Designing an antibody against the signal recognition particle 19 kDa protein

This site on the signal recognition particle 19 kDa protein of Methanococcoides burtonii posed a mixed chemical problem. Its arginines and glutamates needed polar partners wherever a binder displaced water, while its alanines and tryptophans offered nonpolar surfaces of very different shapes. All structures and binding changes here came from a model's assessment of each interface, not from measurement.

Target sequence: MREKGKLVIWPANLDKSRSRKGGRIISRKSSLEAPLLRELTAAAEKLNLNPEVEADKKYPRTWWESSGRILVDNNEAKTMVARKIAKTIKEARGG

Starting antibody Fv: VH: EVTLKESGPALVKPTQTLTLTCTFSGFSLSKYVFLVGWIRQPPGKALEWLANIFINDEKAYNPSLKNRLTISKDTSKNQVVLTMTNMDPVDTATYYCARGNGLALNVWGQGTMVTVSS VL: DIQMTQSPSSLSASVGDRVTITCLASEDIRYFLAWYQQKPGKAPKLLIYAAKLLESGVPSRFSGSGSGTDYTLTISSLQPEDFATYYCQQDYTESLTFGGGTKVEIK

Co-folded model of the target and the binder:
Amino acid sequence: MREKGKLVIWPANLDKSRSRKGGRIISRKSSLEAPLLRELTAAAEKLNLNPEVEADKKYPRTWWESSGRILVDNNEAKTMVARKIAKTIKEARGG
Amino acid sequence: EVTLKESGPALVKPTQTLTLTCTFSGFSLSKYVFLVGWIRQPPGKALEWLANIFINDEKAYNPSLKNRLTISKDTSKNQVVLTMTNMDPVDTATYYCARGNGLALNVWGQGTMVTVSS
Amino acid sequence: DIQMTQSPSSLSASVGDRVTITCLASEDIRYFLAWYQQKPGKAPKLLIYAAKLLESGVPSRFSGSGSGTDYTLTISSLQPEDFATYYCQQDYTESLTFGGGTKVEIK
């Protein structure tokens, strides 16, 4: 039930360098260079999506960079949520 | 609402080990807390970072204090514990725990004053 | 280890003044920079994260700017309740290094 009813967002979902087959779910124009798990987490909090963080243990010293995933509230289509998260991170980065 | 509360002794004698506990309310430590940090502040002085524990159990310590510090978490109790060995009067400070969301420490405990004296 | 050099260490200003506080990182921290306000006897309070994003409930007179190594906190019109000490803090690395603080006195 924990994952059921929540949206799963991966850094790859917002990654400009990835193909759609490689996991990107929004346009390259809406995407980011090298999105980080901690950027997704903070953006989801700002958007009031109540993020749950699941870190990838394969690379412990880099888990906060581009691995892992977040689970967020399921109030909208996944692509809409992904665009909002990407926009929030772009604003943080200066854009 | 997420809240944090520090608990531990107000008075510690020199050479003793300090044990501080940070207790979370309103969030599960295992899911909603990217990291927990401990920060201290001597009276009238700047904030000094001590240690972090991350959601994946990775730890980081202030290099100047690393041999004296141990941080751990107990997710079943929703607690993070800091121990600091060989306390000295210069360690007299207010000790804070804080919750990080990945980009900042956005929730702080009220702090607990620890005095180290005979 | 990244050092954070904060300036000035203190300042005095009148209500309504524009105040700027600077923070220099010893190496590129991209935008992983936060600003905190601390009033006497209280815990620090997050104002700004990711260099320029306002935390919820923070007045819009507070703004942050900068990138790389140079960062600035601005208070556009100083209010009496803004008397406090301000700290920058990097979290680019796992070590959460703070600046030395800036005490803002209103007068």

Antibody residues are labelled heavy or light and numbered sequentially along each chain, not by an antibody convention. Initially, the heavy chain met target Glu45, Val53 and Trp63, the light chain met target Glu39 and Ala92, and both reached target Arg38. Each candidate was made from the best design so far, called the parent.

1. With heavy p.Phe34Leu / light p.Lys52Arg / light p.Leu53Met, predicted binding was stronger, and this candidate became the parent. Heavy Leu34 kept the ring's contacts with target Arg38, Thr41 and Val53 but gave up target Trp63 and Trp64. Where lysine had only grazed the surface, light Arg52 hydrogen-bonded to the backbone of target Ala92. Flexible light Met53 extended packing from target Ala92 to target Lys46 and Glu91. Any of the three swaps could have contributed.

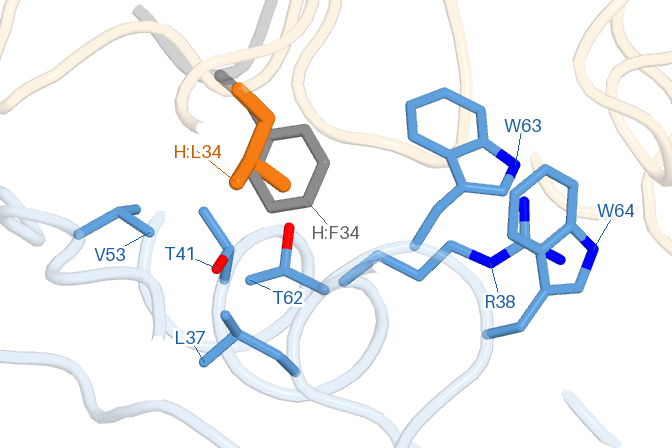
Heavy p.Phe34Leu near target Arg38, Val53 and Trp63, with the old side chain gray, the new one orange and target residues blue. These views use one predicted model apiece and draw its polar contacts as dashes; some don't hold up in repeat predictions, and the text doesn't count them.

2. Heavy p.Leu34Phe / heavy p.Asn101Leu / heavy p.Leu103Val / light p.Thr93Ile was predicted to diminish binding slightly, so the parent stayed. Heavy Leu101 lay against target Glu45 but could not supply asparagine's hydrogen bond, a plausible cost. Heavy Phe34 exchanged target Arg38 and Thr41 for target Trp64, while heavy Val103 picked up target Arg38. Light Ile93 remained peripheral.

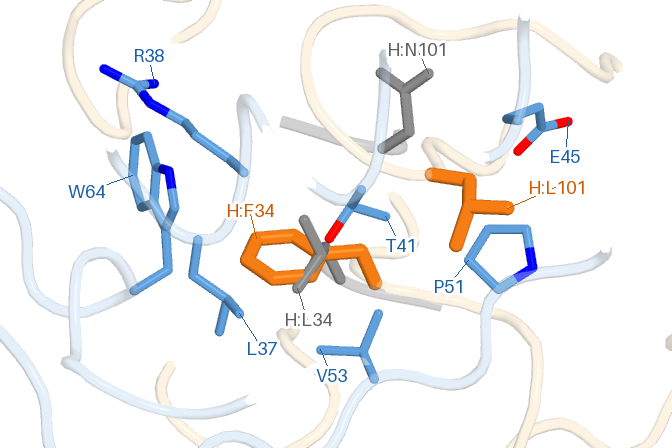
Heavy p.Asn101Leu / heavy p.Leu34Phe beside target Thr41, Glu45, Val53 and Trp64.

3. The single swap light p.Tyr31Leu made predicted binding far weaker and was discarded. Tyrosine had hydrogen-bonded to target Glu39 while resting against target Ala92 and Arg93; leucine retained only the last contact. Light Arg52 also lost its bond to the target backbone. The site probably suited tyrosine because one side chain supplied both a flat packing face and a hydroxyl for the carboxylate.

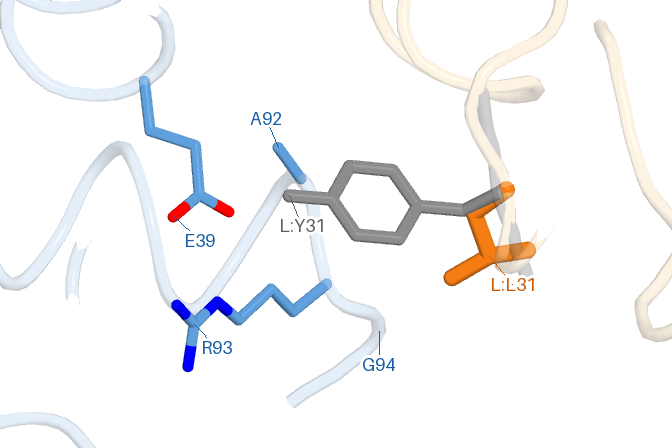
Light p.Tyr31Leu with target Glu39, Ala92 and Arg93.

4. For heavy p.Leu34Phe / light p.Met53Ile / light p.Glu94Tyr, predicted binding was weaker, and the parent was retained. Heavy Phe34 added target Leu37 and Trp63, but light Ile53 no longer reached target Glu91. Light Tyr94 replaced a salt bridge to target Arg61 with hydrogen bonds to that residue's backbone and to target Trp64. The additions apparently did not repay the losses.

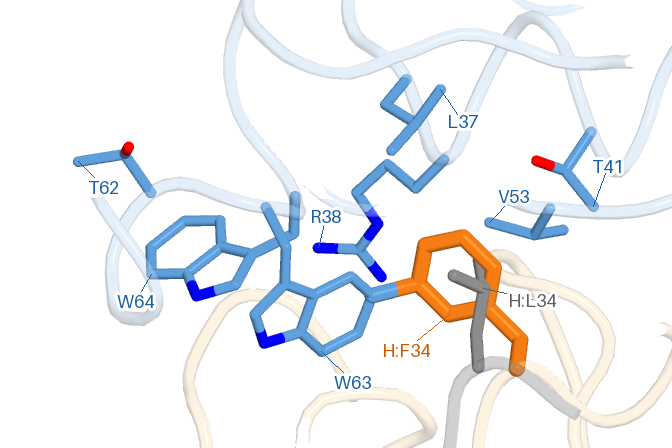
Heavy p.Leu34Phe among target Leu37, Arg38, Val53 and Trp63.

5. Heavy p.Asn101Lys / light p.Arg52Gln / light p.Tyr92Val / light p.Thr93Leu was predicted to diminish binding greatly and was dropped. In the parent, heavy Asn101 had hydrogen-bonded to target Glu45, and light Arg52 to the backbone of target Ala92. Disturbing those bonds may have mattered, but the new complex was too uncertain for its contacts to explain anything.

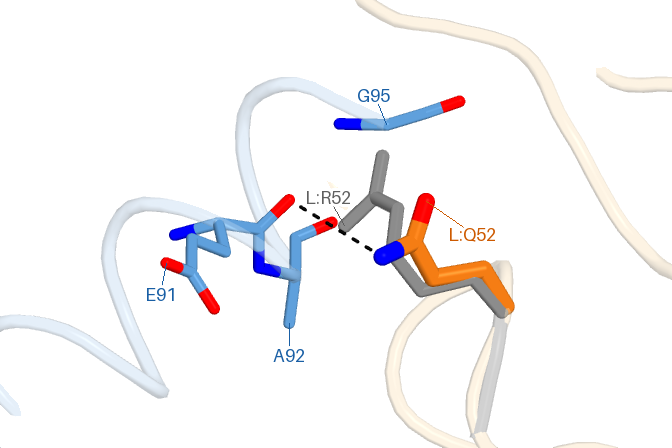
Light p.Arg52Gln near target Glu91 and Ala92, with the old binder superimposed on the new pose.

6. Heavy p.Glu58Gln / heavy p.Arg99Gly / light p.Tyr49Trp / light p.Thr93Phe left predicted binding about level, and the parent stood. Heavy Gly99 forfeited the salt bridge to target Glu45. Meanwhile, heavy Gln58 left target Arg61 to hydrogen-bond with target Trp63 and the backbone of target Pro60, and light Trp49, in the framework, settled against target Ala42 and Lys46. Either gains offset losses or the bridge mattered little.

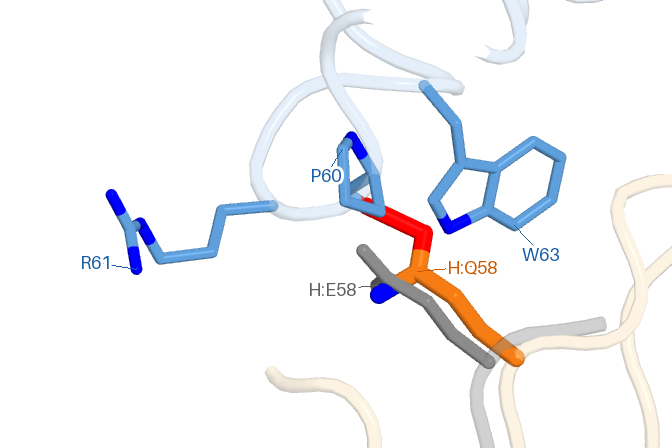
Heavy p.Glu58Gln alongside target Pro60, Arg61 and Trp63.

7. After light p.Thr93Tyr alone, predicted binding was essentially unchanged, and the swap was not kept. Threonine had only brushed target Trp64, and tyrosine found no lasting partner. Although contacts shifted elsewhere, this side chain seemed to contribute little.

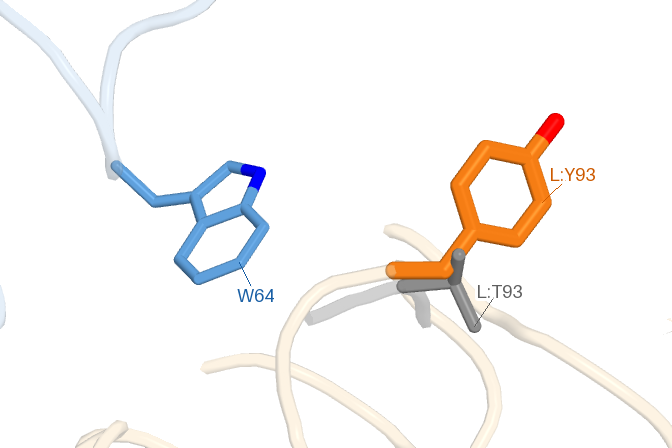
Light p.Thr93Tyr shown with target Trp64.

8. Heavy p.Lys31Val / heavy p.Leu35Met / heavy p.Gly102Leu / light p.Asp91Tyr gave far weaker predicted binding and was set aside. Heavy Lys31 had paired backbones with target Val53, and heavy Leu35 had touched target Trp63. Heavy Gly102 and light Asp91 had both held target Arg38 through backbone hydrogen bonds. Added bulk might have crowded that arginine, but no reliable arrangement emerged to confirm it.

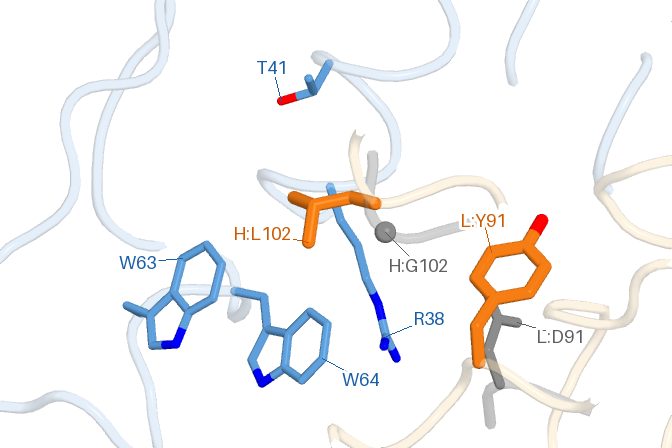
Heavy p.Gly102Leu / light p.Asp91Tyr around target Arg38, Thr41 and Trp64.

9. Heavy p.Tyr32His was predicted to boost binding slightly and was carried forward. In the parent, tyrosine had made only glancing contact with target Glu45 and Pro51, whereas histidine packed against target Glu52. The smaller polar ring perhaps fitted better beside that acidic side chain. Because this swap came alone, the modest gain could be assigned to it.

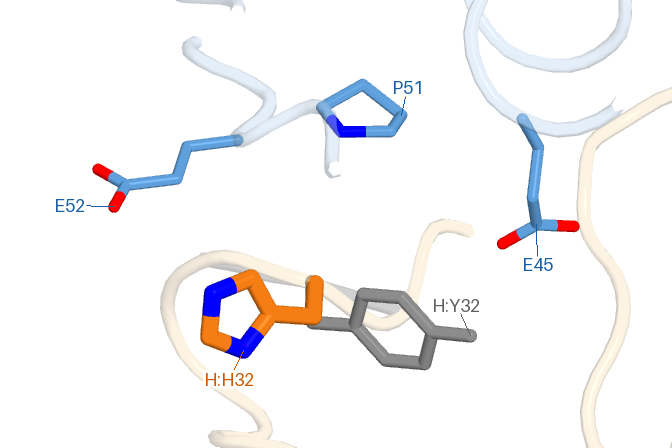
Heavy p.Tyr32His near target Glu45, Pro51 and Glu52.

10. With heavy p.Val36Ala / heavy p.Ala104Gly / light p.Asp91Leu / light p.Glu94Lys, predicted binding was slightly stronger, and all four swaps entered the parent. Light Leu91 lost aspartate's salt bridge to target Arg38 but preserved the backbone hydrogen bond. Light Lys94 rested on target Trp64, as glutamate had, and neither heavy position made steady contact. Elsewhere, heavy Asn101 gained packing against target Thr41 and Glu45, and light Phe32 against target Leu36, suggesting an indirect benefit from loop adjustment.

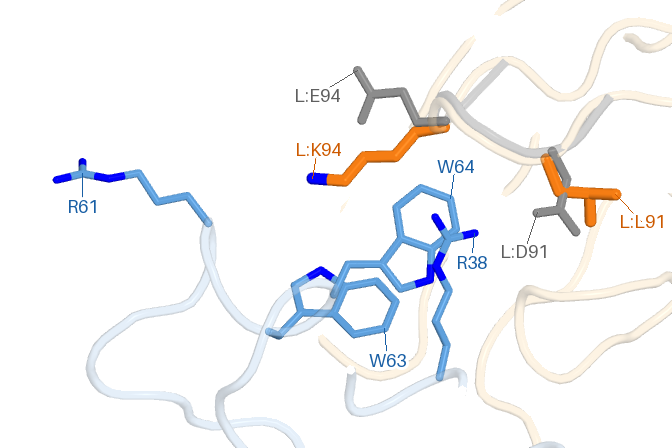
Light p.Glu94Lys / light p.Asp91Leu with target Arg38, Arg61 and Trp64.

11. Heavy p.Leu34Phe / light p.Arg52Asp / light p.Tyr92Val weakened predicted binding and was not adopted. Heavy Phe34 touched more of the target than leucine had, and light Val92 made backbone hydrogen bonds to target Arg38 and Trp64. However, light Asp52, short and lacking a side-chain donor, lost the bond to the backbone of target Ala92. That loss, the returning phenylalanine, or both could have been responsible.

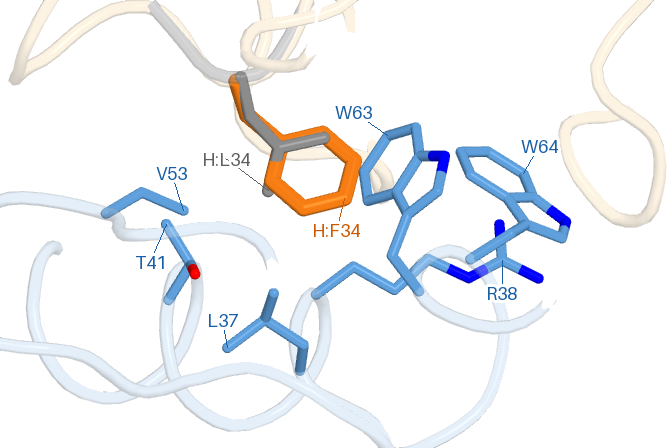
Heavy p.Leu34Phe beside target Arg38, Val53, Trp63 and Trp64.

12. Heavy p.Leu29Val / light p.Arg30Glu / light p.Ser95Leu made no appreciable difference to predicted binding, so the parent remained. Light Arg30 had sat near the similarly positive target Arg93. Glutamate removed that pairing without forming a salt bridge, and the other two positions stayed out of steady contact. The repulsion may therefore have been mild.

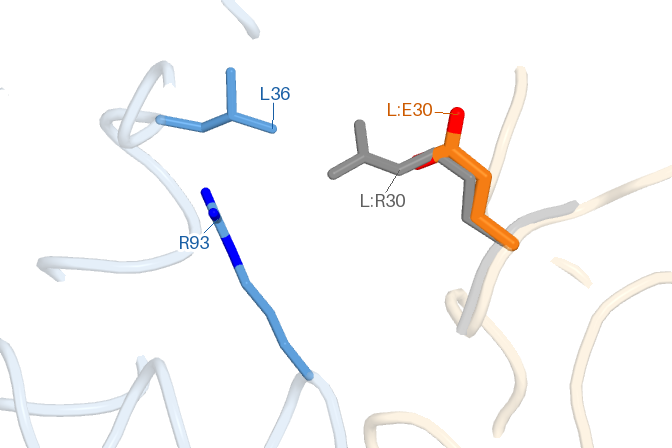
Light p.Arg30Glu with target Leu36 and Arg93.

13. For light p.Ala50Phe / light p.Met53Asn / light p.Leu91Trp / light p.Tyr92Arg, predicted binding was far weaker, and the candidate was rejected. Light Phe50 reached target Arg93, light Trp91 met target Trp64, and light Arg92 formed a salt bridge with target Glu65. Light Asn53 bonded to the backbone of target Ala92 but surrendered target Lys46 and Glu91. Heavy Asn101 also lost its packing on target Thr41, Ala42 and Glu45, so the larger rings may have disturbed the fit along that helix.

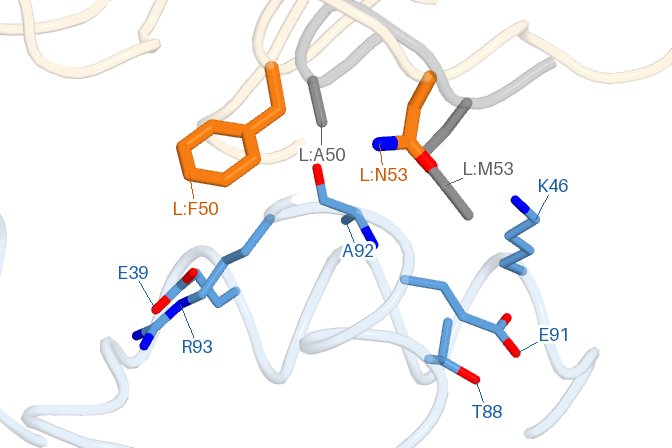
Light p.Met53Asn / light p.Ala50Phe near target Lys46, Glu91, Ala92 and Arg93.

14. Heavy p.Leu35Val / light p.Ser95Leu / light p.Leu96Tyr left predicted binding much the same and did not replace the parent. None of these positions steadily touched the target before or after. New heavy-chain packing on target Pro60 and Arg61 possibly balanced losses such as the hydrogen bond from heavy Asn106 to target Glu45.

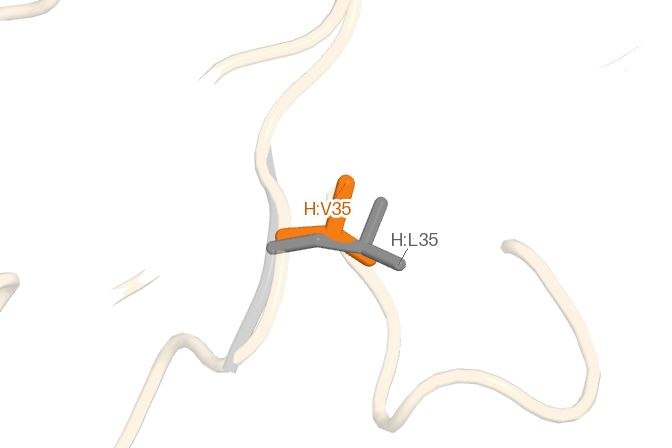
Heavy p.Leu35Val, with no target residue close enough to draw.

The best design was candidate 10, which combined its own swaps with those of candidates 1 and 9. Its predicted binding was far stronger than that of the starting antibody, and its interface was modelled with confidence.

Final antibody Fv: VH: EVTLKESGPALVKPTQTLTLTCTFSGFSLSKHVLLAGWIRQPPGKALEWLANIFINDEKAYNPSLKNRLTISKDTSKNQVVLTMTNMDPVDTATYYCARGNGLGLNVWGQGTMVTVSS VL: DIQMTQSPSSLSASVGDRVTITCLASEDIRYFLAWYQQKPGKAPKLLIYAARMLESGVPSRFSGSGSGTDYTLTISSLQPEDFATYYCQQLYTKSLTFGGGTKVEIK

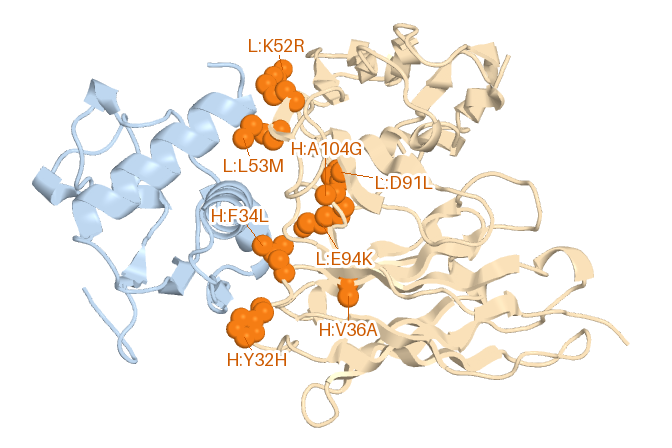
The whole final complex, with the target pale blue, the binder pale orange and side chains differing from the start as orange spheres.

Overall, the predictions favored hydrogen bonds backed by close packing. Single swaps gave the clearest evidence: tyrosine at light 31, facing target Glu39, and more modestly histidine at heavy 32, against target Glu52. Grouped swaps suggested a long donor such as arginine at light 52 and flexible methionine at light 53, both around target Ala92, along with leucine at heavy 34 and asparagine at heavy 101, a partner for target Glu45. The favored interface also kept backbone bonds from heavy Gly102 and light Leu91 to target Arg38, and from heavy Lys31 to target Val53.

The predictions disfavored leucine at light 31 and, less certainly because other swaps accompanied them, phenylalanine at heavy 34, aromatic rings at light 50 or 91, and bulk at heavy 102. Enlarging light 93 or 95 brought no evident benefit, and new contacts were no dependable substitute for those already lining the target's helices.